The target was ATP synthase subunit delta from Periweissella, or possibly one domain of it: MKLDQTTIAKRYSKALFELAEEAGSTDAVFEELTSLKAVFVDNAELGSQLNGPALPTSAKKTIIEALKQDATPVVANFIQMSYDYGRTDDVVAIVDAFQRLVDEKKSVVYASVTTAVDLAADQKERLATEFAKRVGANKVVLDTKVDPAIVGGVIVQSDSQILDGSVATKLAKVRRMLVK

The starting design was a 66-residue minibinder: EPFPPEDEEDLMIYFLRYMYLNRPESDPEKDFRRFLDEFPPEFIREYEPFFDRLERRFRRRRRRRR

Predicted structure:
């Protein structure tokens, strides 16, 4: 019986994503998989032809070796595995799932909050939840600091490269929530 | 601490990670046998249906090519 394509895509992409994260190569793997996806999209029958009986084995192997050329070892082994286990029909879905994992990770916002007095743990948690809502992020990681000398009560700063002008405005709104 | 698979999902992820990191030989059967060497025999017996499904997947493909 065939496995569901969503299940295959989740498994294959999760394993790739974990390895890429561990190696610090996620952006490189993302680019390689994007290029690979483009080949399968531009040649819509390629996945089924590699998995089916129509092509001779020598032709399939030639195509697989061409796809692996210039790929990093992890991506080359992914391509080879997909062929060996009959998953070339699922390559586009696997790449889409990997790209989604990368995009979801990038929805994390890091912010520094400086207050005149220390925040309790539950106040920090509520603040992070409200920041996430206000800035449209999946998660906000707060680094809190106390500086009794500050004027105006609260300083909010972000060092995330994901931050844009609308995020800065939303952070200002959350800052006003902290001022009594 | 023993190697405790939570379920077949975790074992499948472990298998894929192993194969992405290790260079496959030209022979998938040799690569699969090397993977099995990662486990004690009692674990192989406990999860025999899983390992059998993996083996059948690439063996069936080889037969169709002939």
């Amino acid at each position: 019986m065939k496995l569901d394509q969503t299940t295959i895509a989740k498994r294959y992409s999760k394993a790739l994503f974990e390895l890429a994260e561990e190696a610090g190569s996620t952006d490189a793997v993302f680019e390689e998989l994007t290029s690979l996806k483009a080949v399968f999209v531009d040649n819509a029958e390629l996945g089924s032809q590699l998995n089916g009986p129509a092509l001779p084995t020598s032709a399939k192997k030639t195509i697989i070796e061409a796809l692996k050329q210039d790929a990093t070892p992890v991506v080359a082994n992914f391509i080879q595995m997909s062929y060996d286990y009959g998953r070339t029909d699922d390559v586009v879905a696997i790449v889409d799932a990997f790209q989604r994992l990368v995009d979801e990770k990038k929805s994390v916002v890091y912010a520094s909050v400086t207050t005149a007095v220390d925040l309790a743990a539950d106040q920090k948690e509520r603040l992070a939840t409200e920041f996430a809502k206000r800035v449209g992020a999946n998660k906000v990681v707060l680094d809190t600091k106390v500086d009794p000398a500050i004027v105006g009560g609260v300083i909010v700063q972000s060092d995330s490269q994901i931050l844009d002008g609308s995020v800065a405005t939303k952070l200002a709104k959350v800052r006003r929530m902290l001022v009594k | 601490e023993p190697f405790p698979p939570e379920d077949e999902e975790d074992l499948m992820i472990y298998f894929l990670r192993y194969m992405y990191l290790n260079r496959p030989e030209s022979d998938p059967e040799k690569d699969f046998r090397r993977f099995l060497d990662e486990f004690p025999p009692e674990f192989i017996r406990e999860y025999e249906p899983f390992f059998d499904r993996l083996e059948r997947r690439f063996r069936r493909r080889r037969r169709r090519r002939r």

The site was largely helical. On the target, Tyr12, Ala15, Leu16, Leu19, Phe78, Met81 and Tyr85 offered nonpolar surface, accompanied by the charges of Arg11, Glu18, Glu22 and Arg87. The binder's first helix lay across this surface, and its third reached the region around target Tyr83 and Tyr85. Every structure, gain, loss and tie described here was computed, not measured.

## Step 1: Position 15

Phe15→Thr ranked far worse than the starting design. In the binder's first helix, Phe15 had rested against target Met81 and Tyr85, and without it no reliable binding arrangement was predicted. Threonine, small and polar, probably could not cover the sulfur-containing chain and aromatic ring that the phenyl group had met.

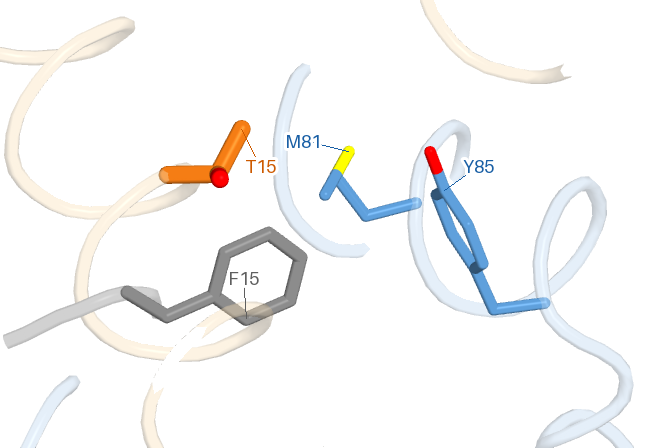
Phe15→Thr beside target Met81 and Tyr85, with the old side chain gray, the new one orange and target residues blue. Here and below, any dashes link polar atoms that lie close in one sampled model; a bond that most other predictions lack is treated as absent in the text.

## Step 2: Positions 9 and 32

Glu9→Ala/Phe32→Ile scored far below the starting design, and its placement on the target was uncertain. Glu9 had formed a salt bridge with target Arg11, which alanine cannot do. Phe32, in the second helix, had only grazed target Tyr85 but may have supported the binder's fold. Either change could have been responsible.

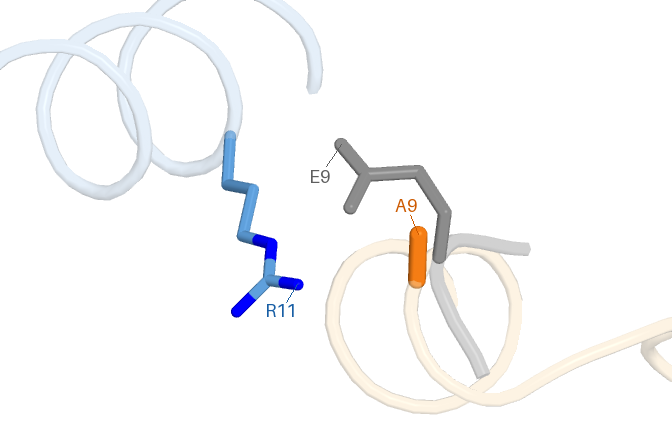
Glu9→Ala near target Arg11, with the variant overlaid on the earlier pose.

## Step 3: Position 13

Ile13→Gln ranked better and became the running best. Isoleucine, in the first helix, had lain against target Arg11, Lys14 and Ala15. Glutamine kept the Lys14 contact and hydrogen-bonded to the backbone of Arg11 and Ala15, while binder Leu16 gained contact with target Met81. An amide plausibly suited this charged edge of the site better than a hydrocarbon did.

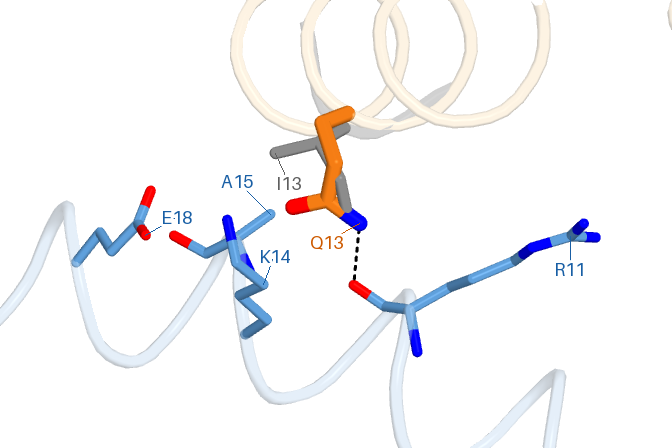
Ile13→Gln with target Arg11, Lys14, Ala15 and Glu18.

## Step 4: Position 16

With Leu16→Met, the design scored far below the running best and no longer had a dependable pose. The first-helix leucine had nestled among target Arg11, Tyr12, Ala15 and Met81. Methionine is also hydrophobic, so the loss suggested a need for leucine's compact, branched shape.

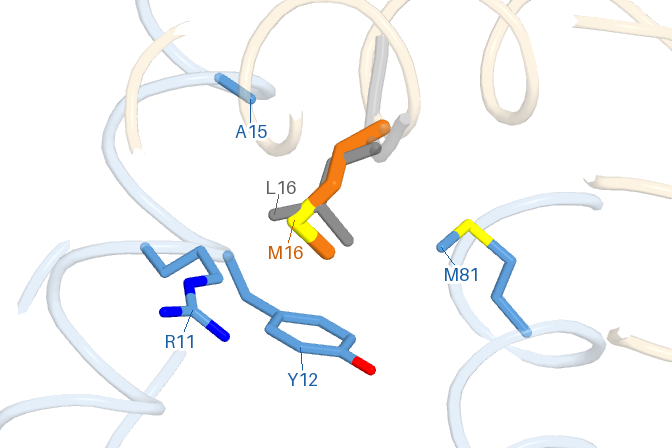
Leu16→Met among target Arg11, Tyr12, Ala15 and Met81.

## Step 5: Position 9

Glu9→Asp ranked worse. The salt bridge to target Arg11 survived, but the shorter side chain no longer packed against that arginine. A hydrogen bond gained between binder Arg61 and the backbone of target Leu50 did not compensate. Length appeared to matter here as well as charge.

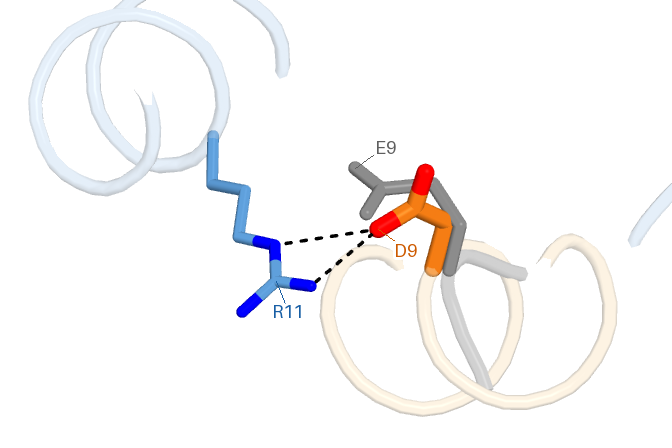
Glu9→Asp beside target Arg11, with the old binder overlaid on the new pose.

## Step 6: Position 19

The Met19→Gln variant ranked far worse and could not be placed on the target with confidence. Binder Met19, in the first helix, had leaned on target Met81. Glutamine has similar reach, but its polar tip was probably a poor partner for that nonpolar side chain.

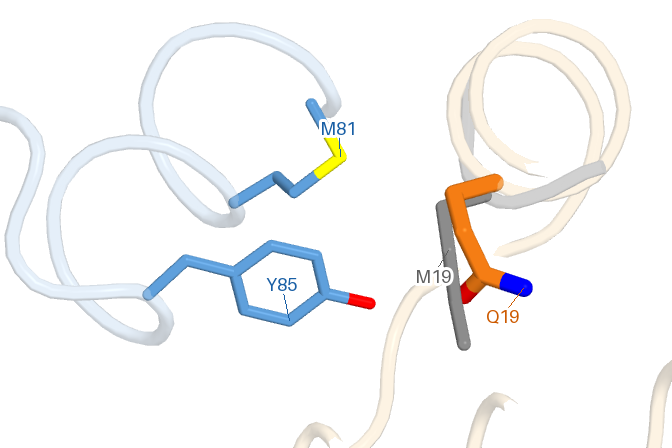
Met19→Gln near target Met81 and Tyr85.

## Step 7: Positions 21 and 61

Leu21→Ala/Arg61→Ala scored above the running best, and both changes were carried forward. Ala21, in the first helix, still touched target Leu19. In the third helix, Arg61 had hydrogen-bonded to the backbone of target Tyr83, whereas Ala61 sat against Tyr85. Binder Arg65 took over the Tyr83 bond and also reached target Asn51 and Lys60. Removing a bulky side chain may have let this helix settle differently, though neither change was tested alone.

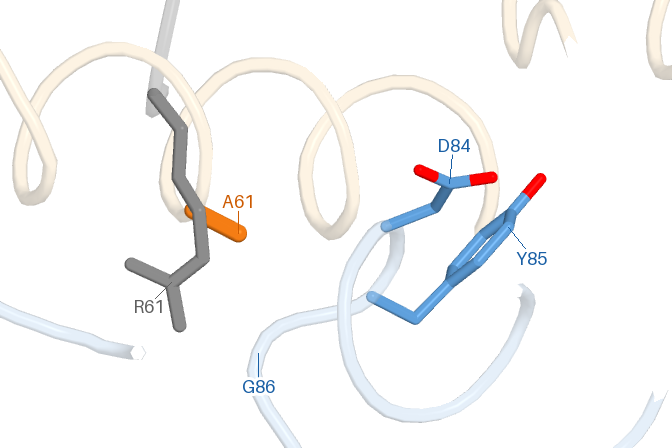
Arg61→Ala near target Asp84, Tyr85 and Gly86, with the old binder overlaid on the new pose.

## Step 8: Positions 20 and 58

Tyr20→Met/Phe58→Tyr ranked far worse. Tyr20, in the first helix, had packed against target Ala15, Leu16, Phe78 and Met81 and hydrogen-bonded to the backbone of Tyr12. Methionine kept much of the packing but lost that bond and the Phe78 contact. In the third helix, Tyr58 met target Tyr85 as phenylalanine had. The binder shifted, and its Gln13, Phe15 and Leu16 each lost contacts, but the damage could not be assigned to either change.

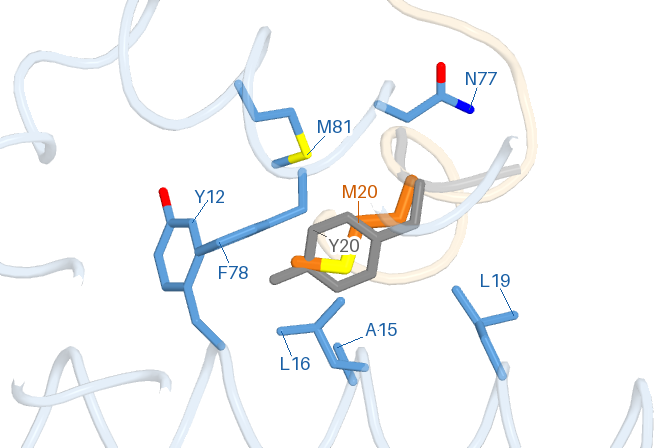
Tyr20→Met among target Tyr12, Ala15, Leu16, Leu19, Phe78 and Met81.

## Step 9: Position 64

Arg64→His scored below the running best. Near the end of the third helix, the arginine had merely brushed target Asn51, Gly52 and Pro53. His64 formed a hydrogen bond to target Lys60 through its backbone, but binder Arg65 lost its own bond to Lys60 and its contact with Asn51. The cost may therefore have come through the neighboring residue.

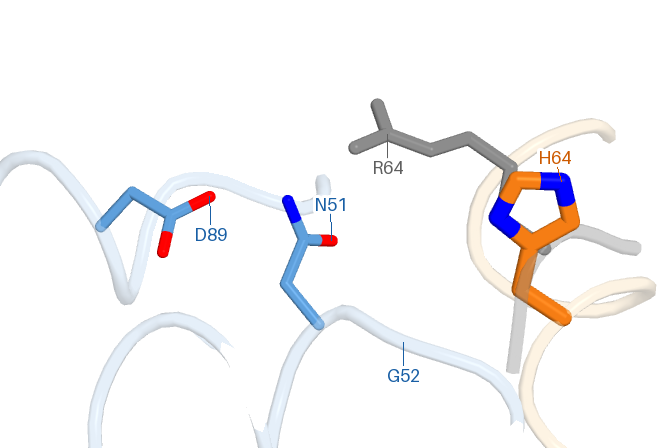
Arg64→His near target Asn51, Gly52 and Asp89.

## Step 10: Position 57

Arg57→Asp ranked better and was adopted as the running best. The third-helix arginine had hydrogen-bonded to the backbone of target Tyr85 and Gly86, but had also brought a positive charge close to target Arg87. Aspartate kept only the packing against Tyr85. No salt bridge appeared, so relief of repulsion seemed the likeliest explanation, apparently outweighing the lost bonds.

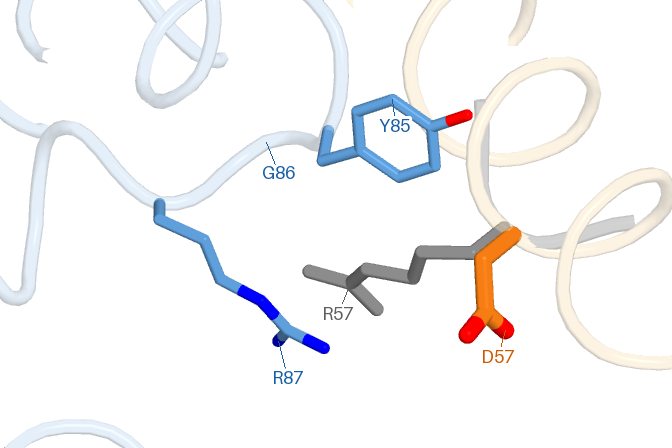
Arg57→Asp beside target Tyr85, Gly86 and Arg87.

## Step 11: Position 20

On its own, Tyr20→Met scored below the running best. Methionine retained the nonpolar contacts, including target Phe78, and added Tyr12 and Leu19, but had no hydroxyl to bond with the Tyr12 backbone. Binder Gln13, Pro24 and Asp57 also lost contacts. Filling the pocket was apparently not enough without tyrosine's ring and polar anchor.

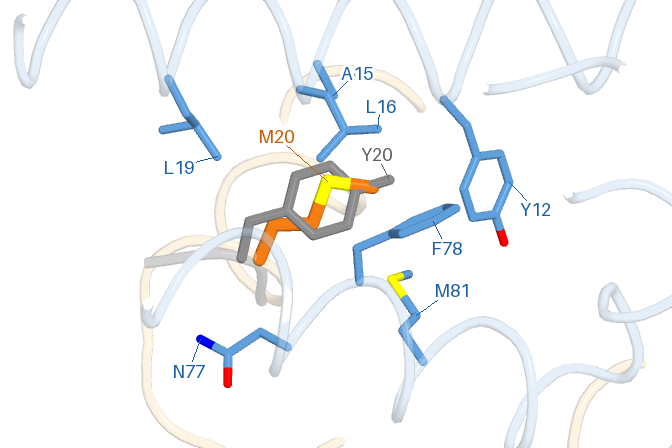
Tyr20→Met with target Tyr12, Leu19, Asn77, Phe78 and Met81.

## Step 12: Position 16

Tried on the updated running best, Leu16→Met ranked far worse. Methionine kept target Tyr12 and Ala15 but exchanged Arg11 for Met81. Binder Pro24 and Asp57 lost their contacts with target Gln80 and Tyr85, respectively, and binder Arg65 moved from target Asn51 toward Asp84. As in step 4, leucine's shape seemed important for seating the binder.

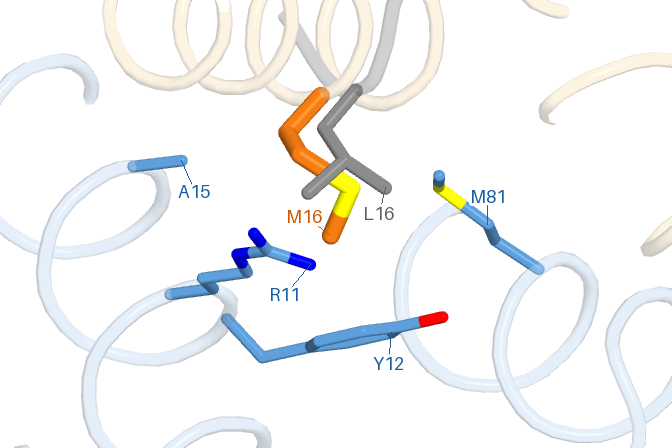
Leu16→Met beside target Arg11, Tyr12, Ala15 and Met81.

## Step 13: Position 23

Arg23→Pro scored far below the running best. Both residues, in the loop after the first helix, made only glancing contact with target Asn77. However, binder Pro24 lost its packing on Asn77, and binder Asp57 traded target Tyr85 for a salt bridge with Arg87. Proline restricts the backbone and may have distorted the loop.

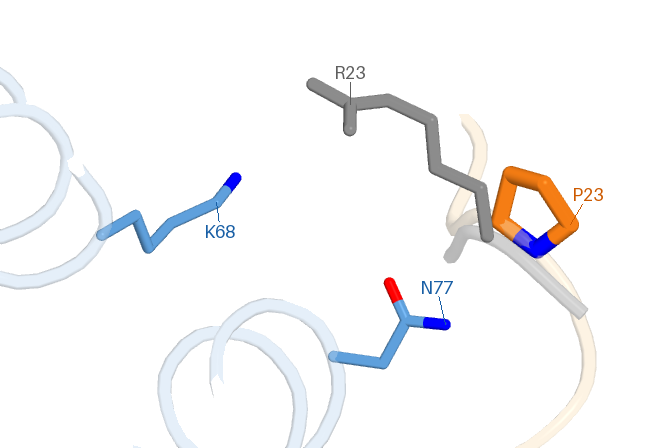
Arg23→Pro near target Lys68 and Asn77.

## Step 14: Position 65

The Arg65→Gln design ranked far worse. Glutamine, at the end of the third helix, still packed on target Tyr83 and bonded to its backbone. It lost arginine's other hydrogen bond to Tyr83 and the Asn51 contact, and its backbone bonded to target Thr57 instead of Lys60. Binder Pro24 also left target Asn77 and Gln80, although binder Arg23 gained a salt bridge with Asp84. Arginine's length and guanidinium group probably helped secure this end.

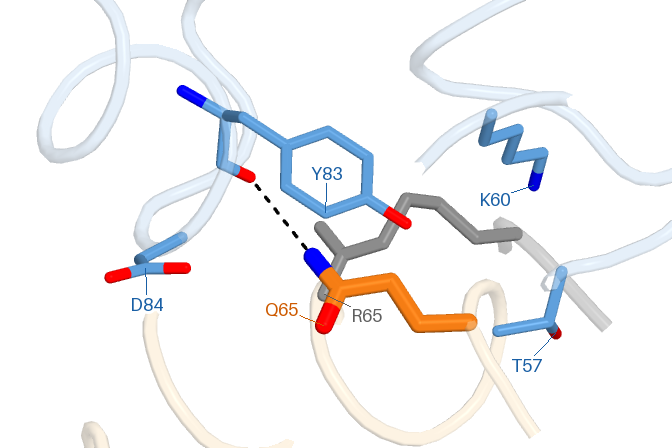
Arg65→Gln near target Thr57, Lys60, Tyr83 and Asp84, with the old binder overlaid on the new pose.

## Step 15: Position 17

Arg17→Lys scored about level with the running best and was not retained. From the first helix, lysine preserved the salt bridges to target Glu18 and Glu22 and the contact with Ala15, adding some packing on Glu18. Either long, positive side chain seemed to serve this acidic patch.

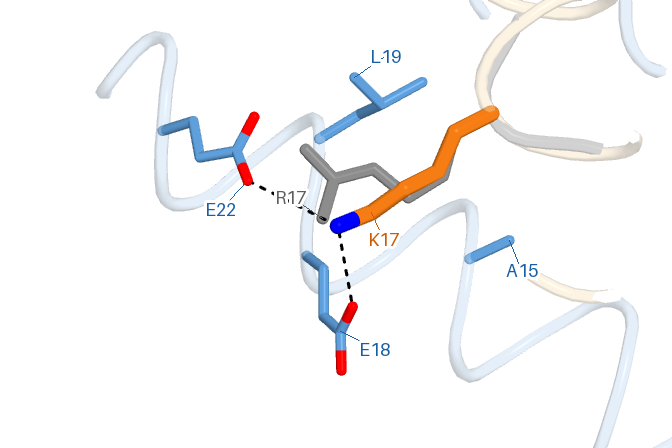
Arg17→Lys with target Ala15, Glu18, Leu19 and Glu22.

## Step 16: Position 19

Met19→Ile ranked far worse. Isoleucine still touched target Met81, so the contacts did not explain the loss. Together with step 6, the result suggested that this position needed a side chain both nonpolar and unbranched.

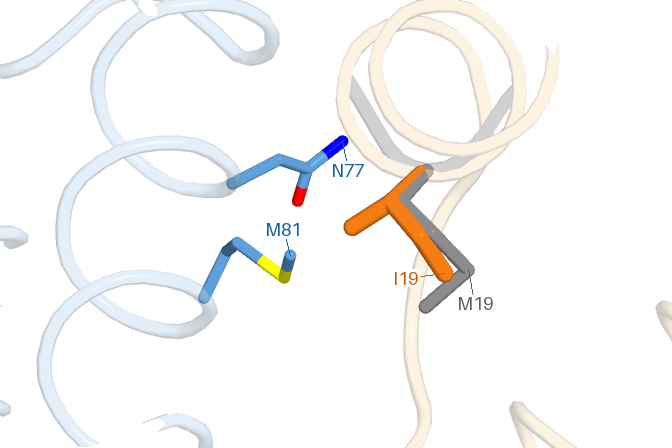
Met19→Ile near target Asn77 and Met81.

## Step 17: Positions 20 and 51

Tyr20→Met/Phe51→Leu scored far below the running best. Met20 lacked the bond to target Tyr12 and the Phe78 contact, and binder Gln13, Phe15 and Leu16 lost contacts as in step 8. Position 51, in the third helix, had no consistent target contact with either residue. Because the drop exceeded that for Tyr20→Met alone, Leu51 probably added to it, perhaps by loosening the binder's own packing.

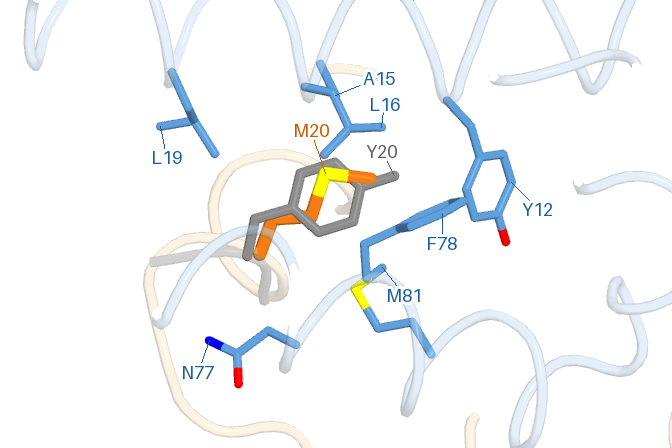
Tyr20→Met near target Tyr12, Ala15, Leu16, Phe78 and Met81.

## The final design and the target's preferences

The best design overall came from step 10 and carried Ile13→Gln/Leu21→Ala/Arg57→Asp/Arg61→Ala. It ranked far better than the start and had a confidently predicted interface.

Its sequence was: EPFPPEDEEDLMQYFLRYMYANRPESDPEKDFRRFLDEFPPEFIREYEPFFDRLERDFRRARRRRR

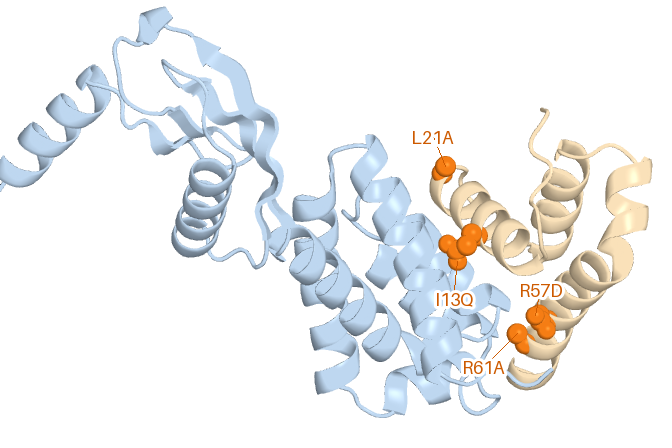
The final complex, with the target pale blue, the binder pale orange and side chains differing from the start as orange spheres.

The predictions favored a closely fitted core on the binder's first helix: aromatic Phe15 against target Met81 and Tyr85, branched Leu16 against Tyr12 and Ala15, flexible Met19 against Met81, and Tyr20 packing on Phe78 while bonding to the Tyr12 backbone. Around it, they favored binder Glu9 for target Arg11, a hydrogen-bonding glutamine at position 13, and arginine or lysine at position 17 for target Glu18 and Glu22.

On the third helix, they favored Asp57 over a positive charge near target Arg87, and a long arginine at position 65 to engage target Tyr83. Alanines at binder positions 21 and 61 were supported only as a pair. The changes predicted to be best avoided were polar or differently shaped replacements in the core, a shorter acid at position 9, proline at position 23 and histidine at position 64.